# Nanobody substitutions at a tryptophan-bearing surface of RsfS

A tryptophan on a β-strand is the most distinctive residue of this site on the ribosomal silencing factor RsfS from Coriobacteriia. None of these nanobodies was made or assayed, so structures and binding effects alike are predictions.

Target sequence: MAVTSLELAKTAAIAADQKKAEDILVLDLTGLSDVCDYFVICTGGNARLADAIVDEVREKVTANCGVRPISTEGRDGLNWILIDYGSVVVHVFQPEVRSYYRLERLWADAPRIELDIEGAMTSEIPCADLPEDALAPAFELSEDDLVDNLPESVDPTE

Starting nanobody: QVQLQESGGGLVQAGGSLRLSCAVSGSISRINQMDWYRQAPGKQRELVASLLLPSVTKYADSVKGRFTITRDNAKNTVYLQMNSLKPEDTAVYYCHAVLSEADRPDTLYDYWGQGTQVTVSS

Numbering is sequential along each chain, not an antibody scheme. Initially, that tryptophan, target W80, touched binder R30 and N32 in CDR1, L52 in CDR2 and L108 in CDR3.

## N32Y and D106S

Binder N32 lay against target W80, while D106 touched target G77 and made a backbone hydrogen bond to N79. Predicted affinity rose sharply, and this candidate became the working design.

S106 kept the aspartate's contacts. Y32 hydrogen-bonded to W80's backbone and reached target L82, while binder R30 traded its W80 bond for a salt bridge to target E73. The larger ring plausibly helped, though neither substitution was isolated.

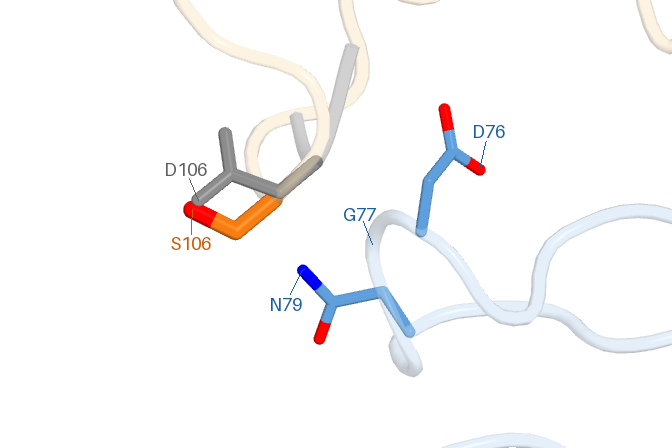
D106S beside target D76, G77 and N79, with the old side chain gray, the new one orange and target residues blue. Only one of the repeated predictions is pictured each time, with dashes for its possible hydrogen bonds; only those that persist from model to model count as bonds in the text.

## S29F, Q33M and T57A

In CDR1, S29 hydrogen-bonded to target D76 and Q33 grazed target W80 and L106; CDR2's T57 brushed target W107. The candidate scored level with the working design and was not kept.

F29 rested on D76 without a hydrogen bond, M33 found no steady partner, and A57 stayed marginal. Gains and losses elsewhere may have cancelled.

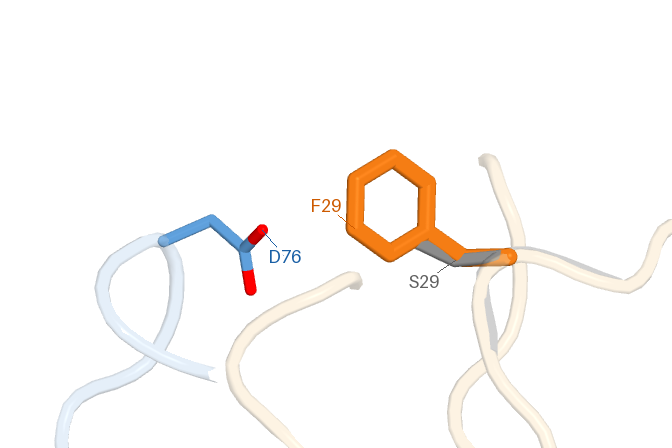
S29F near target D76, with the old binder overlaid on the new pose.

## L52P, L53I and Y109R

Binder L52 nestled against target F39, W80 and L103. L53 only skimmed target L82 and H91, as CDR3's Y109 did Y101 and T157. The modelled interaction got much weaker.

No reliable pose emerged. Proline may have distorted CDR2 and withdrawn a hydrophobic anchor.

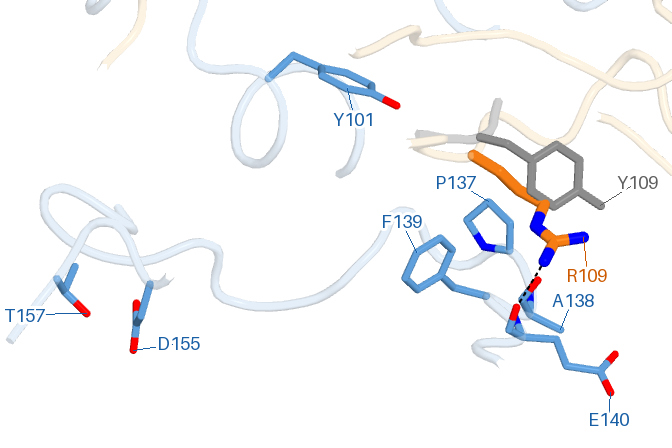
Y109R with target residues including Y101, F139 and T157.

## L52I, S55G and L108W

Binder L52 and L108 both contacted target W80, with L108 also reaching V97 and Y101; S55 grazed target V35. This candidate scored far below the working design.

Its placement was uncertain, so a poor fit of β-branched isoleucine or bulky tryptophan is only a guess.

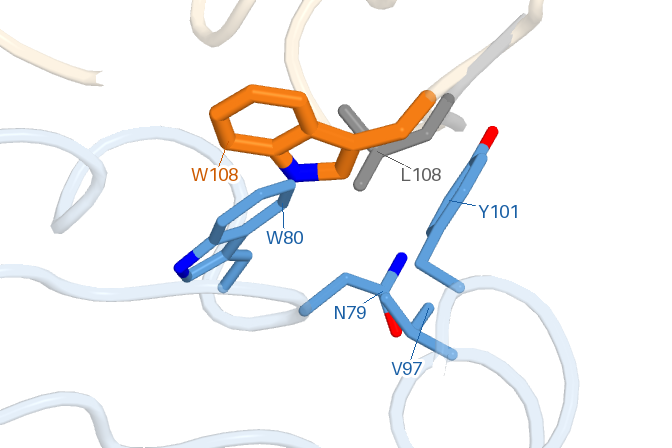
L108W overlaid on the earlier pose, near target W80, V97 and Y101.

## L52F and T107Q

Binder L52 sat among target F39, W80 and L103, and T107 lightly touched target N79. The pair was predicted to destabilize the complex greatly.

F52 kept L103 but exchanged F39 and W80 for target L106 and W107, while Q107 stayed peripheral. The ring probably could not fit where leucine had.

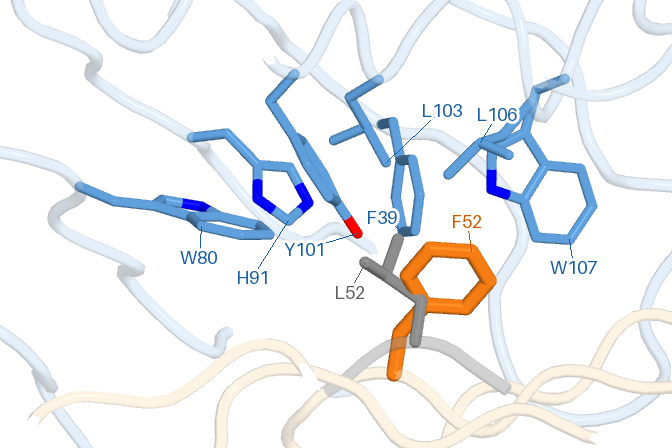
L52F among target F39, W80, L103, L106 and W107.

## Y32T, P54L and Y111R

Binder Y32 engaged target W80 and L82, CDR2's P54 rested on target D84 and V89, and Y111 brushed target D155. Predicted affinity fell steeply.

No dependable pose resulted. Losing tyrosine's reach or proline's rigidity could have been responsible.

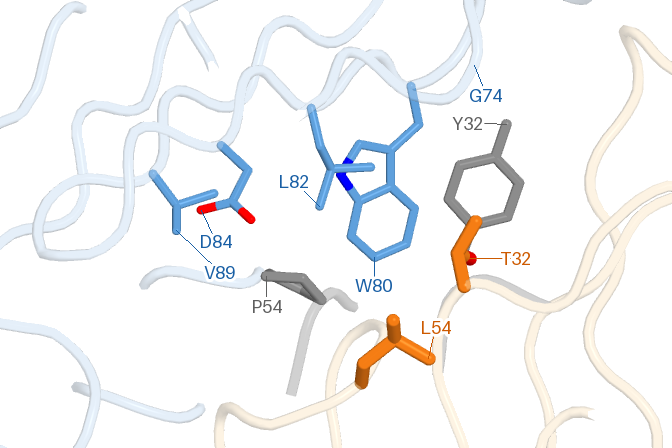
Y32T and P54L overlaid on the earlier pose, near target W80, L82, D84 and V89.

## L99I, R104N and T107P

In CDR3, L99 and R104 had no steady partners, and T107 only grazed target N79. The modelled interaction got stronger, and all three were carried forward.

The new residues remained peripheral, but binder S106 gained a hydrogen bond to N79 and L53 reached target E73. Proline may have stiffened the loop usefully; the substituted residues' own contacts did not explain the gain.

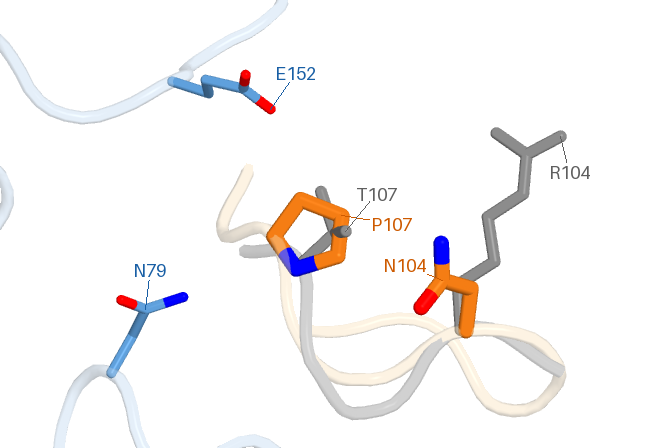
T107P and R104N with target N79 and E152.

## S106N, Y109V and D110G

Binder S106 hydrogen-bonded to target G77 and N79. Y109 skimmed target Y101, while D110 touched that ring and hydrogen-bonded to target Y100. These substitutions were predicted to weaken binding severely.

The binder could not be placed reliably. Glycine cannot replace a carboxylate's hydrogen bond, one plausible cost.

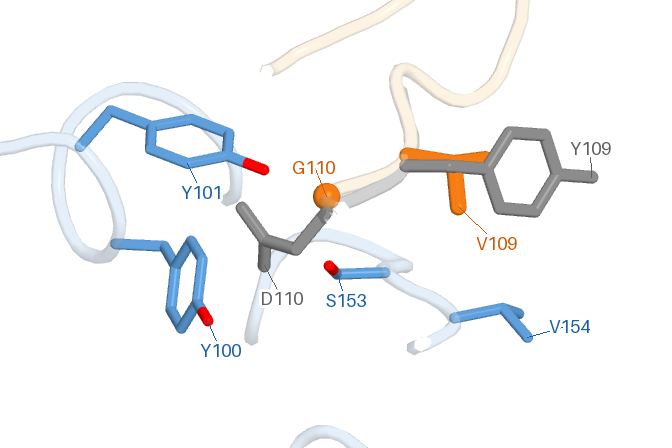
D110G and Y109V overlaid on the earlier pose, near target Y100 and Y101.

## Y32F and Y109G

Binder Y32 bonded to the backbone of target W80 and touched L82; Y109 hardly met target Y101. The candidate scored below the working design.

F32 contacted target G74 and W80 but lost the bond and L82, and G109 had no steady contact. The missing hydroxyl likely mattered, although glycine may also have loosened CDR3.

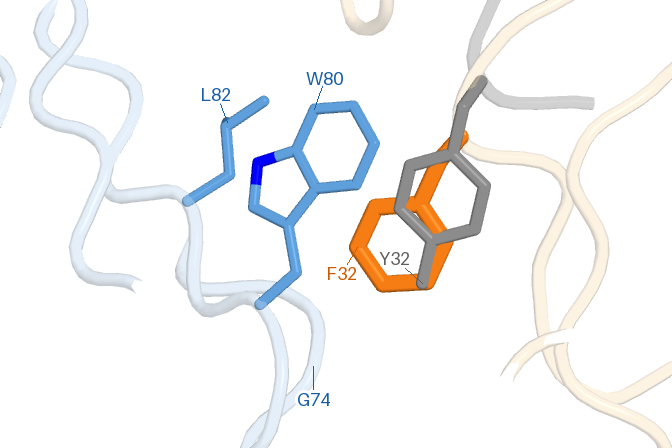
Y32F beside target G74, W80 and L82.

## Q33D, P54E and Y109G

Binder P54 lay on target D84 and V89, whereas Q33 merely brushed target W80 and L106, and Y109 target Y101. A large fall in predicted affinity followed.

There was no trustworthy pose, but a glutamate beside D84 would be expected to bring charge repulsion.

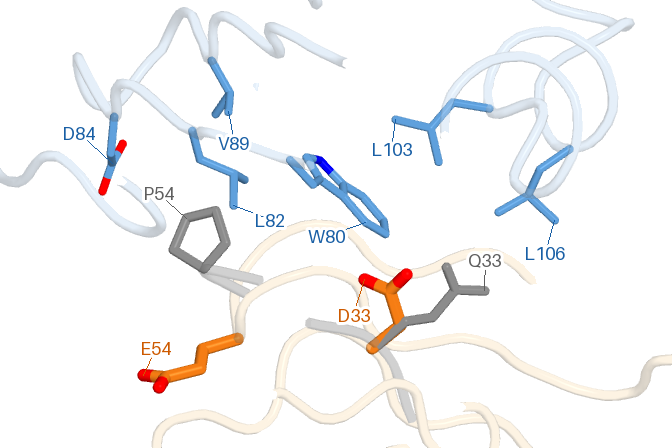
Q33D and P54E overlaid on the earlier pose, near target W80, D84 and V89.

## S29A, P54F and Y109S

Binder S29 hydrogen-bonded to target D76, P54 contacted target D84 and V89, and Y109 grazed target Y101. Together the changes were predicted to weaken binding.

A29 lost the bond, F54 left proline's partners, and S109 stayed marginal. Binder L52 also slipped off target L103, suggesting that the ring displaced CDR2.

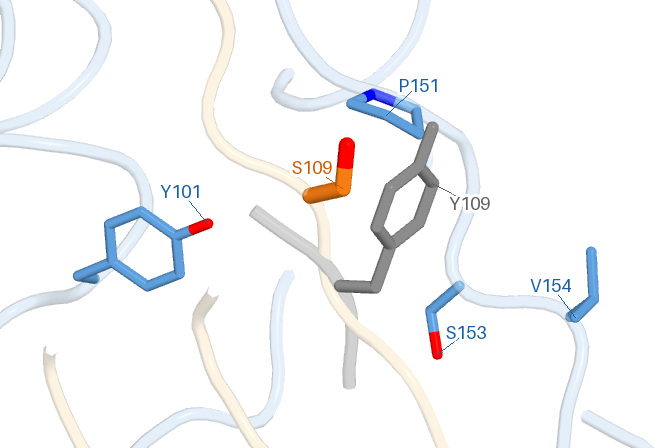
Y109S near target Y101, S153 and V154.

## S29R, S106D and Y109E

Both binder serines hydrogen-bonded to one target loop, S29 to D76 and S106 to G77 and N79; Y109 skimmed target Y101. The modelled interaction became far weaker.

R29 formed a salt bridge with D76, but D106 lost its bonds and E109 made little contact. Added negative charge may have suited this acidic target poorly.

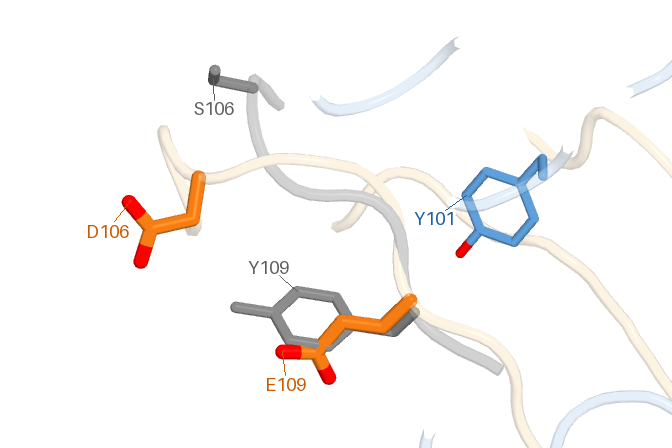
S106D and Y109E with target Y101, the old binder overlaid on the new pose.

## Y32W and P54Y

Binder Y32 held target W80 and L82, and P54 met target D84 and V89. Predicted affinity fell.

W32 touched target E73, G74 and W80 without the hydrogen bond, and Y54 found no steady partner. Binder L52 again left target L103, consistent with an aromatic at 54 unsettling CDR2.

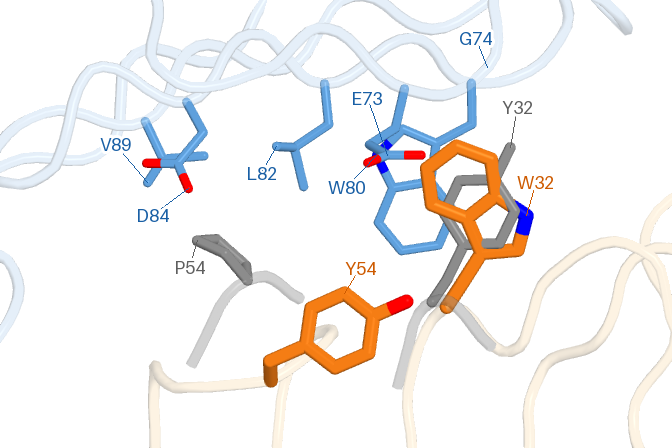
Y32W and P54Y near target E73, W80, D84 and V89.

## Q33M, T57A and D103G

Binder Q33 brushed target W80 and L106, T57 grazed target W107, and CDR3's D103 had no steady partner. The trio was predicted to stabilize the complex and joined the working design.

M33 now lay against target F139 and binder L52 added target H91, while A57 and G103 gained nothing. Q33M and T57A had made no net difference alongside S29F, so the benefit may have depended on retaining S29, the altered CDR3 or removing D103's charge.

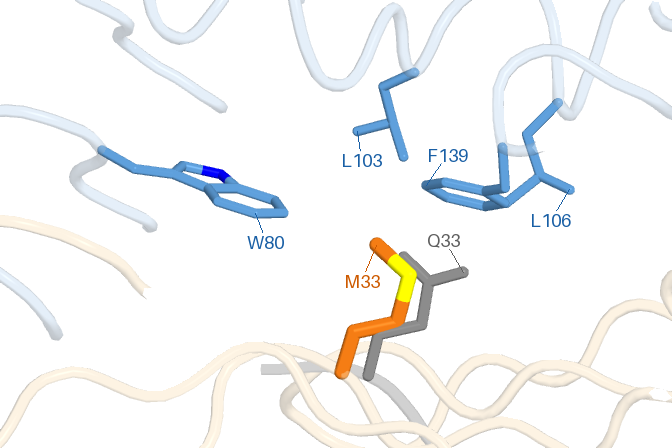
Q33M among target W80, L103, L106 and F139.

## Y32L, L52A and K58R

Binder Y32 bonded to target W80, and L52 contacted target F39, W80, H91 and L103. CDR2's K58 lay along target L106 and W107, pairing with D109. The result scored far below the working design.

R58 kept those contacts and added a hydrogen bond to L106's backbone. However, L32 lost its bond and A52 scarcely reached L103, losses that probably dominated.

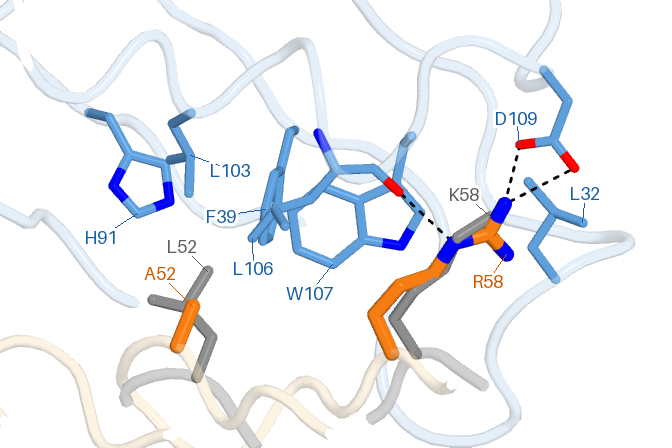
K58R and L52A with target F39, L103, L106, W107 and D109.

## Y32F and L108F

Binder Y32 engaged target W80 and L82, while L108 bridged target W80 and Y101. Predicted affinity dropped sharply.

F32 retained only W80 packing, and F108 moved to target E96, V97 and Y100. Loosening two holds on W80 may explain a larger loss than the earlier Y32F candidate suffered.

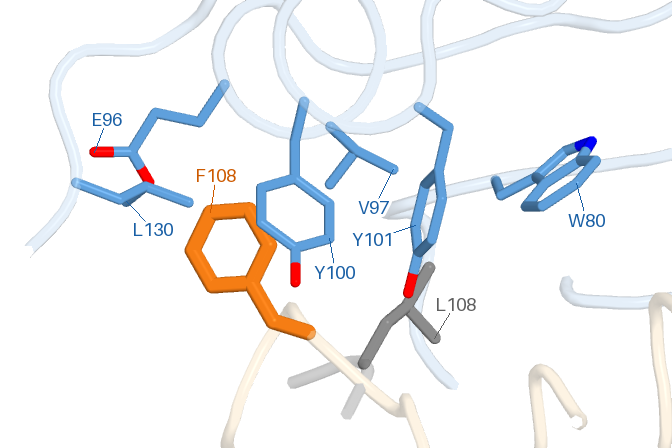
L108F near target W80, E96, V97, Y100 and Y101.

## S106V and L108M

Binder S106 hydrogen-bonded to target N79, and L108 rested on target W80 and Y101. The modelled interaction got weaker.

M108 preserved both contacts and added target V97, but V106 left N79 for target D76, and binder D110 lost its bond to target Y100. Lost hydrogen bonds seem the likelier cause.

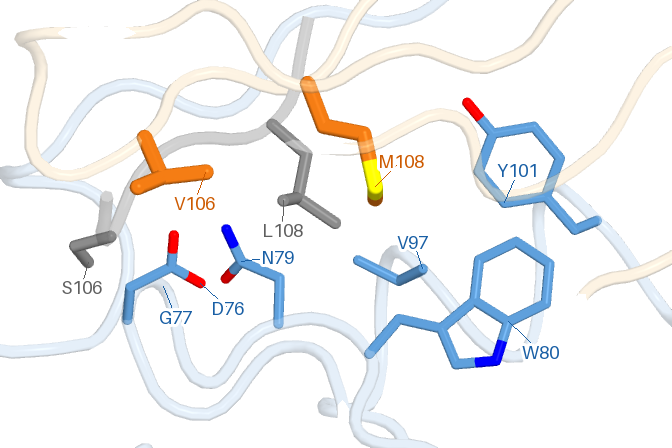
L108M and S106V near target D76, N79, W80 and Y101.

## What this target wants

The best design carried N32Y, Q33M, T57A, L99I, D103G, R104N, D106S and T107P, and scored far above the start, with a confidently predicted interface.

Final nanobody: QVQLQESGGGLVQAGGSLRLSCAVSGSISRIYMMDWYRQAPGKQRELVASLLLPSVAKYADSVKGRFTITRDNAKNTVYLQMNSLKPEDTAVYYCHAVISEAGNPSPLYDYWGQGTQVTVSS

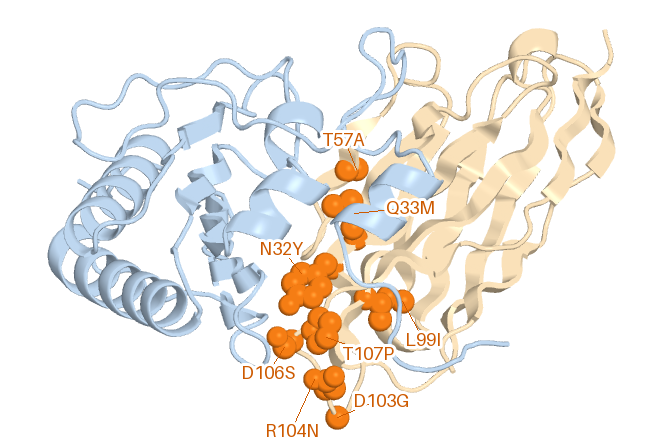
The final complex, with the target pale blue, the binder pale orange and substituted side chains as orange spheres.

The predictions favor surrounding target W80 with a hydrogen-bonding tyrosine at binder position 32 and leucines at 52 and 108. Binder P54, V56 and M33 extend the nonpolar contact to target V89, W107 and F139, respectively.

Around that core, they favor matched polar partners: binder S29 and R30 for the target's acidic D76 and E73, serine at 106 for target N79, a positive charge at 58 for target D109, and aspartate at 110 for target Y100 and Y101.

They disfavor reshaping binder L52, dropping Y32's hydroxyl, aromatics at 54 or 108, and acids at 54 or 106. Because substitutions always came in groups, each of these preferences remains an inference.